The starting design is an 82-residue minibinder that lays its second helix against a plasmid stabilization protein from Phyllobacteriaceae.

Target: MKKYFLQPAASARLEEIFLYTLDRFGPVQADEYLDGAFALFEDIAERRVAWQRIPSGFDVDGFFARYESHFVFWKLRSDNQVAIVAILHQRMDMARRLREAVGDR

Starting binder: MTLEEIAEREILAFVERAKDLDLESKKAFLKRMAKIVIRRNAKSEKESKELKELLKKEFIKYGMPALGFTREDVDKVFDAVN

Backbone model:
């Protein structure tokens, strides 16, 4: 079984972040930023980082951590695999965007 | 969708999105697109390996001629996809 997987919102956001970073800073820096993000996902799946719960005010179950200027959100599936649900910039309206990322809202 | 259908769709979309990038940027983007697609769609390590091979196959067919990659370029990029 793979250690984690990306849900649709997270995969779309990673591509947007990569293309933004590529355009602004070039391919080396874009690769390095994404390498760090993927390394964090591995650490999450392997329990090498503390799992902090998403604040109750967001009305979404799950966990989060900071990566650079972003917050990474995940949940544990019923089969015990980690699902990376969303990646949001720290200045975004996180509650609304997280609800959109996890579902049909 | 089958893994083959996913790989073909993603490669065709990639070609359109990458066509105006310089070659080094195309290579970096291909590597990251492949990793993202695999993490999005593969349910196991076996499927990850299968999807990686399918993405490479579809890229050789459609992407290599359209984007100016040599076969060596393609091999190097996909060898870096884990």
């Amino acid at each position: 079984m793979k250690k984690y997987f990306l849900q649709p919102a997270a995969s779309a956001r990673l591509e947007e972040i990569f293309l933004y970073t590529l355009d602004r800073f070039g391919p080396v820096q874009a690769d390095e930023y994404l390498d760090g993000a993927f390394a964090l996902f591995e650490d999450i799946a392997e329990r090498r980082v503390a799992w902090q719960r998403i604040p109750s005010g967001f009305d979404v179950d799950g966990f989060f951590a900071r990566y650079e200027s972003h917050f990474v959100f995940w949940k544990l599936r019923s089969d015990n695999q980690v699902a990376i649900v969303a990646i949001l910039h720290q200045r975004m309206d996180m509650a609304r965007r997280l609800r959109e990322a996890v579902g049909d809202r | 969708m089958t893994l083959e259908e996913i790989a073909e769709r993603e490669i065709l979309a990639f070609v359109e999105r990458a066509k105006d990038l310089d070659l080094e940027s195309k290579k970096a983007f291909l590597k990251r697109m492949a990793k993202i697609v695999i993490r999005r769609n593969a349910k196991s390590e076996k499927e990850s390996k299968e999807l990686k091979e399918l993405l490479k196959k579809e890229f050789i067919k459609y992407g290599m001629p359209a984007l100016g990659f040599t076969r060596e370029d393609v091999d190097k990029v996909f060898d870096a996809v884990n």

Binder F29, R32 and I36 rest on a helical surface that includes the target's hydrophobic L14, F18, L19 and L34. Binder R17, K31 and R32 form salt bridges with acidic residues there, while the end of the helix hydrogen-bonds to target K2, Y4 and L6. All structures and binding changes described here are computational predictions, not experimental observations. Each variant is compared with the baseline, the best design so far.

## I to H at position 36

With H replacing I at position 36, the variant is predicted to bind far worse. The isoleucine packs against target S11, L14 and E15. The histidine variant has no reliable pose, but a polar ring plausibly suits this spot less well than an aliphatic side chain.

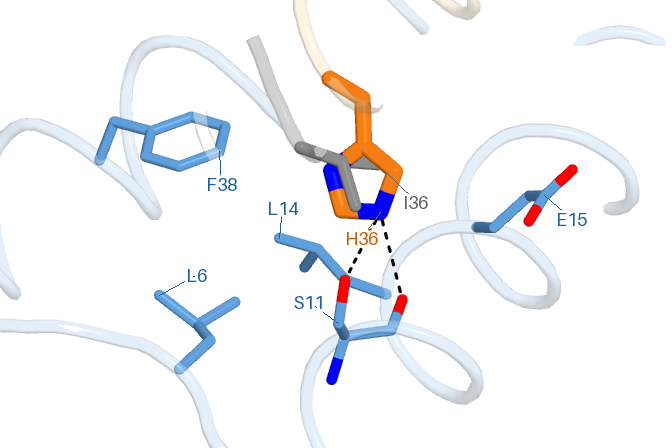
I to H at position 36, with the old side chain gray, the new one orange, and target L6, S11, L14, E15 and F38 blue. Dashes in these pictures mark polar contacts in a single prediction; the text goes by what most predictions agree on, which may be fewer bonds.

## K to R at position 35

Changing K to R at position 35 reduces predicted binding. The lysine lies against target F38, and the variant's placement is uncertain. Since both side chains are positive, charge alone seems insufficient here.

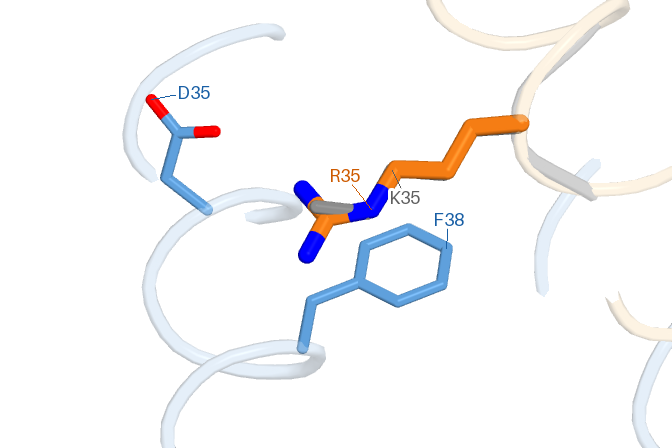
K to R at position 35, beside target D35 and F38.

## F to L at position 29

The edit from F to L at position 29 is predicted to impair binding severely. The phenylalanine spans target E15, F18 and L19. No dependable structure emerges for the variant, though the smaller leucine probably covers that patch less fully.

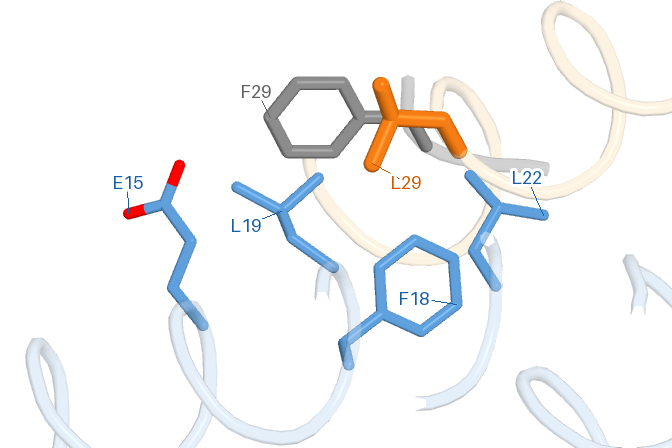
F to L at position 29, with target E15, F18, L19 and L22.

## A to H at position 28

Predicted binding is essentially unchanged by A to H at position 28. Histidine keeps alanine's contact with target P27 and adds packing and a hydrogen bond to target D31, while binder F29 loses contact with target E15. These changes may cancel out, and the baseline keeps alanine.

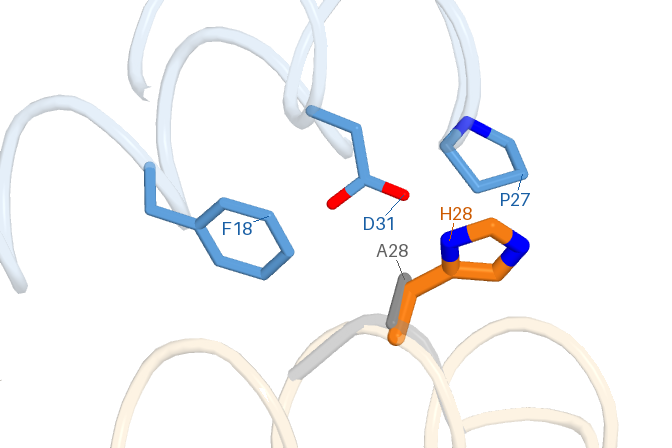
A to H at position 28, near target F18, P27 and D31.

## R to E at position 17

Going from R to E at position 17, in the first helix, gives a variant predicted to bind worse. The arginine forms a salt bridge with target E15. Reversing the charge would be expected to turn attraction into repulsion, although there is no trustworthy pose to confirm it.

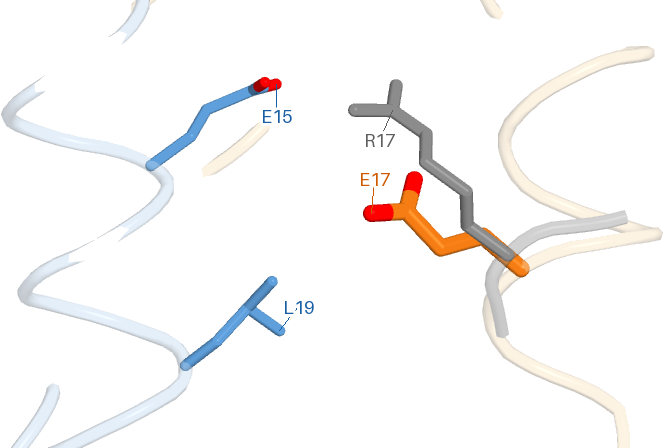
R to E at position 17, with target E15 and L19.

## A to Y at position 28

Predicted binding drops sharply with A to Y at position 28. Alanine sits against target P27, and the variant cannot be placed reliably. Because histidine is tolerated, the site seems to have some room, but perhaps too little for the longer tyrosine.

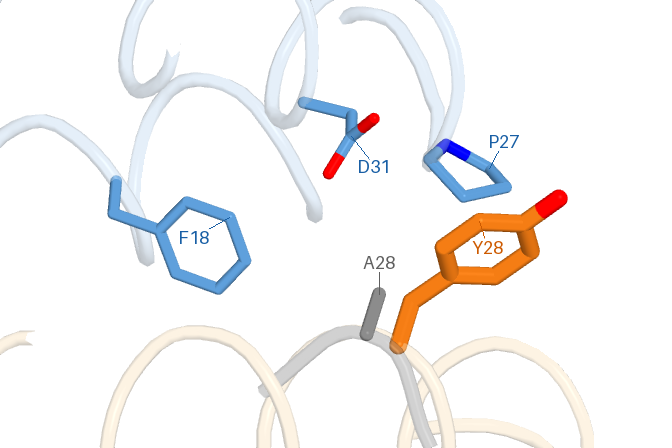
A to Y at position 28, near target F18, P27 and D31.

## F to Y at position 29

With F to Y at position 29, the modelled interface improves. The ring still packs against target E15, F18 and L19, and the tyrosine adds a hydrogen bond to E15. That bond likely outweighs the lost contact between binder A28 and target P27. This variant becomes the baseline.

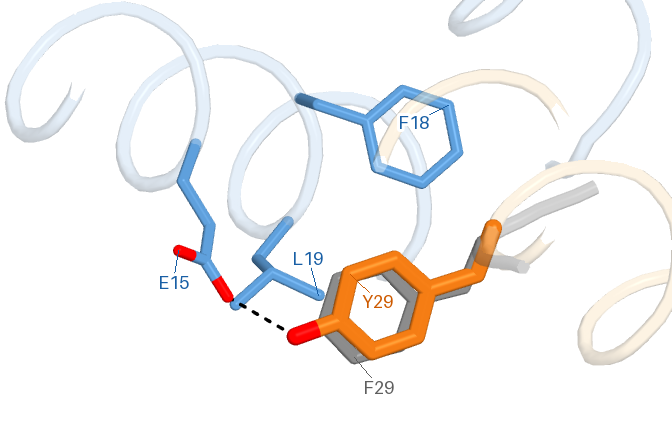
F to Y at position 29, with target E15, F18 and L19.

## K to R at position 35, alongside Y29

On the new baseline, K to R at position 35 is again predicted to impair binding. Arginine retains the contact with target F38 and adds a salt bridge to target D35, and binder A28, K31 and R32 also gain contacts. These gains leave the decline unexplained, and lysine stays.

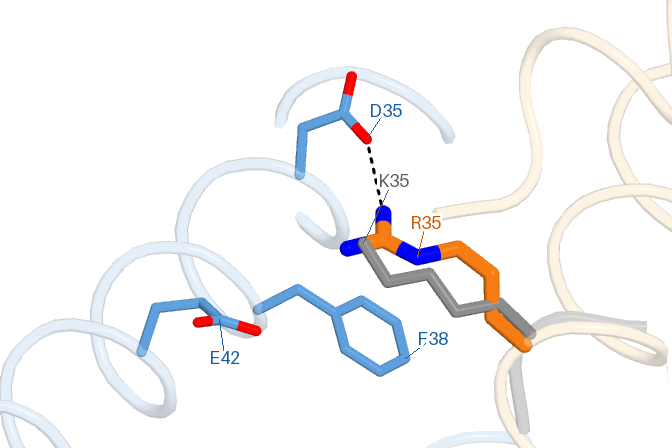
K to R at position 35, with target D35, F38 and E42.

## I to Y at position 36

The variant carrying I to Y at position 36 is predicted to bind much worse. In this baseline, isoleucine nestles against target S11 and L14. Tyrosine, like histidine, yields no clear binding mode, which suggests that rings fit this site poorly.

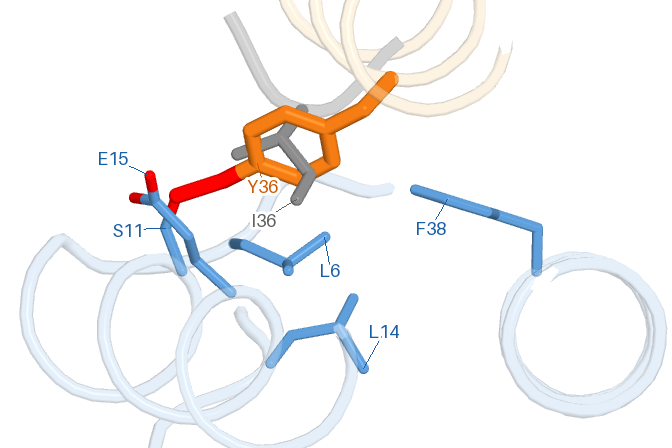
I to Y at position 36, among target L6, S11, L14, E15 and F38.

## S to V at position 25

Switching S to V at position 25 greatly reduces predicted binding. The serine, early in the second helix, touches target L22. Branched valine may be too bulky here, though the variant's pose is too uncertain to tell.

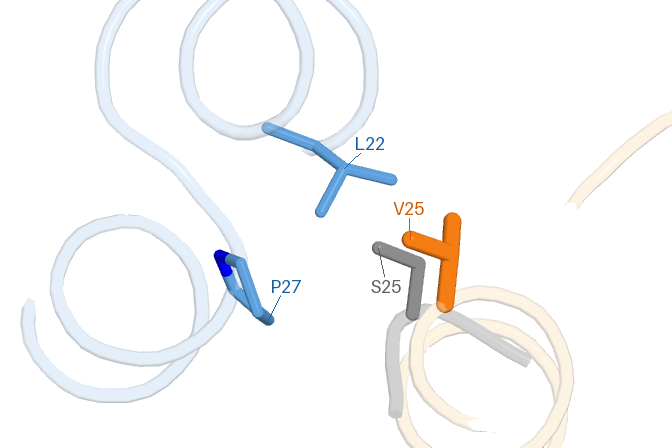
S to V at position 25, beside target L22 and P27.

## R to A at position 39

The modelled interface improves markedly with R to A at position 39. Near the end of the second helix, arginine packs against target Y4 and L6 and forms a salt bridge with target E42. Alanine gives up Y4 and E42, keeps the packing and backbone-to-backbone hydrogen bond with L6, and bonds to target K2 through its own backbone.

Elsewhere, binder A28 gains contact with target F18 and P27, and binder K31 with target D31. Removing the long side chain may let the whole helix settle more snugly. A39 joins Y29 in the baseline.

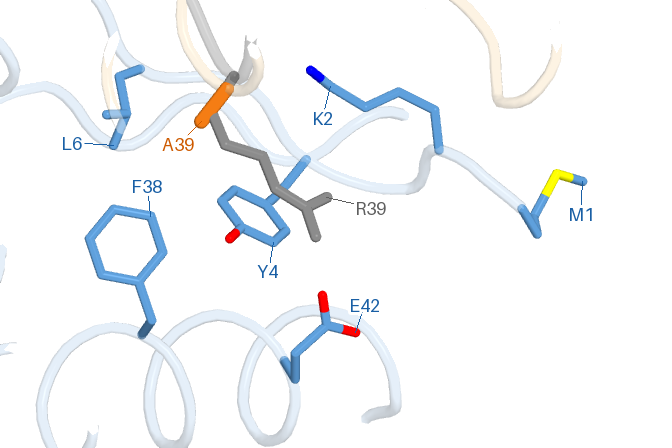
R to A at position 39, with target M1, K2, Y4, L6, F38 and E42.

## S to L at position 25

After S to L at position 25, the modelled interface deteriorates badly. Leucine reaches target P27 as well as L22, but binder L21 loses target L22, and binder A28 loses target F18 and P27. Taken with the valine result, this suggests that extra bulk here pushes neighboring residues off the target.

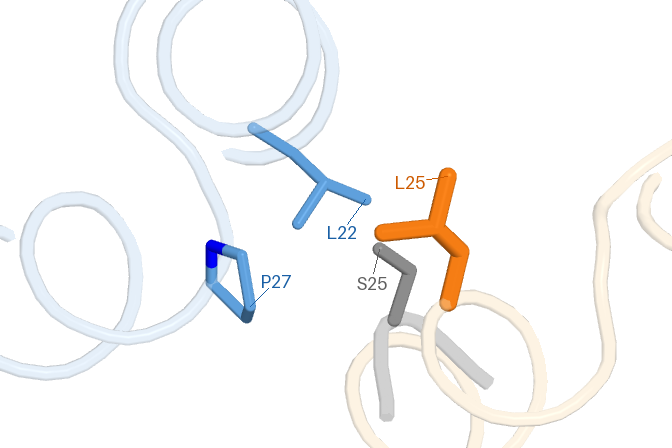
S to L at position 25, beside target L22 and P27.

## R to D at position 17

Predicted binding is reduced by R to D at position 17. The salt bridge to target E15 gives way to a close approach of negative charges. Both acidic replacements thus point to a preference for positive charge here.

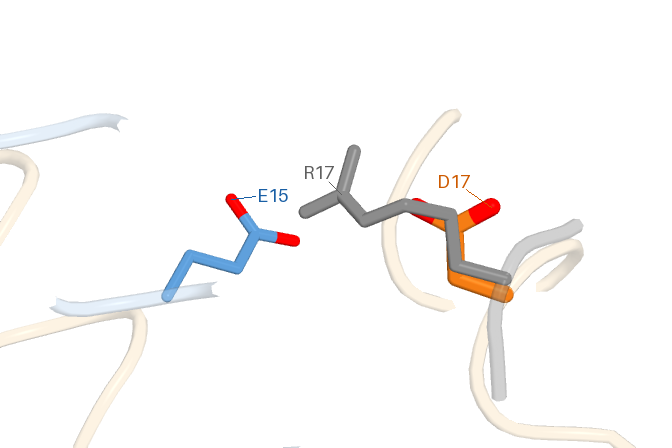
R to D at position 17, with target E15.

## K to Q at position 43

Editing K to Q at position 43 leaves predicted binding about the same. This loop lysine only grazes target K2 and Q81, and glutamine just brushes K2, so little seems to be at stake. The edit is not carried forward.

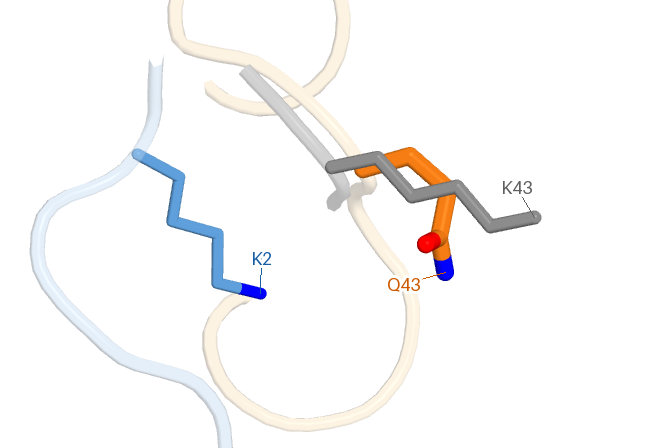
K to Q at position 43, near target K2.

## R to Q at position 32

The variant with R to Q at position 32 is predicted to bind better. Glutamine preserves the packing against target F18 and L34 and the hydrogen bond to the backbone of target D31. Hydrogen bonds replace the salt bridges to target D31 and D35, and binder A28 shifts from target P27 to D31. A shorter, neutral side chain may be easier to bury beside hydrophobic residues while still satisfying the acids. Q32 enters the baseline.

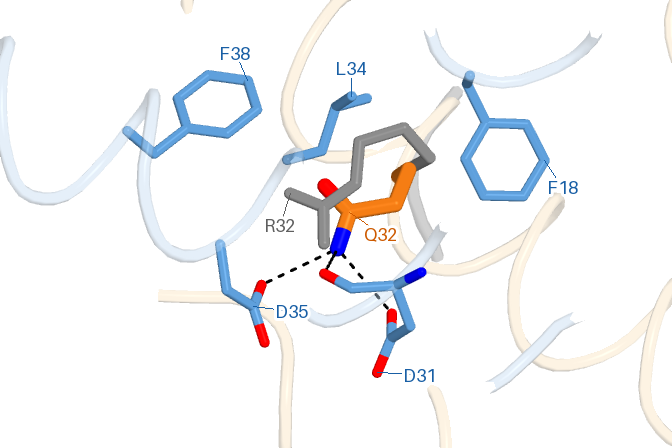
R to Q at position 32, among target F18, D31, L34, D35 and F38.

## R to D at position 40

Predicted binding holds roughly steady with R to D at position 40. Arginine lies against target P8 and S11, whereas aspartate loses P8, stays against S11 and hydrogen-bonds to it. The trade appears even, and the baseline keeps arginine.

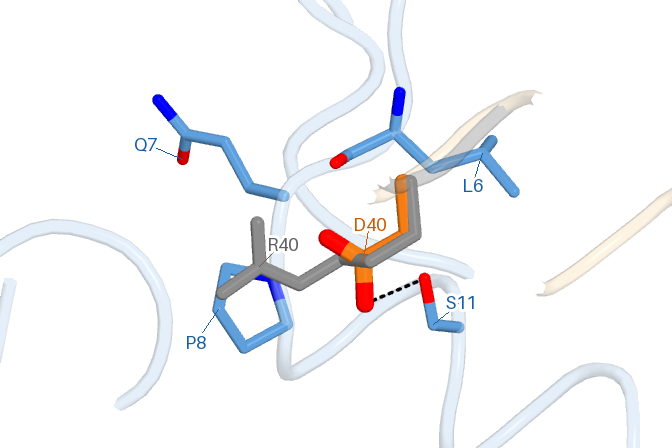
R to D at position 40, with target L6, Q7, P8 and S11.

## The final design and what the target favors

The best design combines F to Y at position 29, R to Q at position 32 and R to A at position 39. It has a confidently modelled interface and is predicted to bind far better than the start.

Final binder: MTLEEIAEREILAFVERAKDLDLESKKAYLKQMAKIVIARNAKSEKESKELKELLKKEFIKYGMPALGFTREDVDKVFDAVN

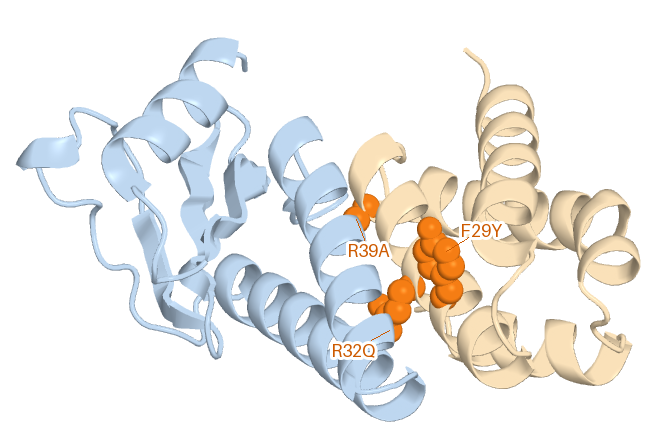
The final complex, with the target pale blue, the binder pale orange and the side chains that differ from the start as orange spheres.

The predictions favor a binder helix anchored at positions 29, 32 and 36. Position 29 does best with an aromatic ring that covers target F18 and L19 and carries a hydrogen-bond donor for target E15. Position 32 prefers a neutral amide to arginine beside target D31 and D35, and position 36 favors aliphatic isoleucine against target L14. Flanking these anchors, small residues fare best: serine at 25, and alanine at 39, where the backbone bonds to target K2 and L6. Positive charge is favored at 17, opposite target E15, and lysine is preferred to arginine at 35. Binder positions 40 and 43 tolerate the edits tried.

The predictions argue against acids at 17, larger hydrophobic residues at 25, tyrosine at 28, leucine at 29, and histidine or tyrosine at 36. They also caution against judging a design by its salt bridges, since on this surface the fit of the helix appears to matter more.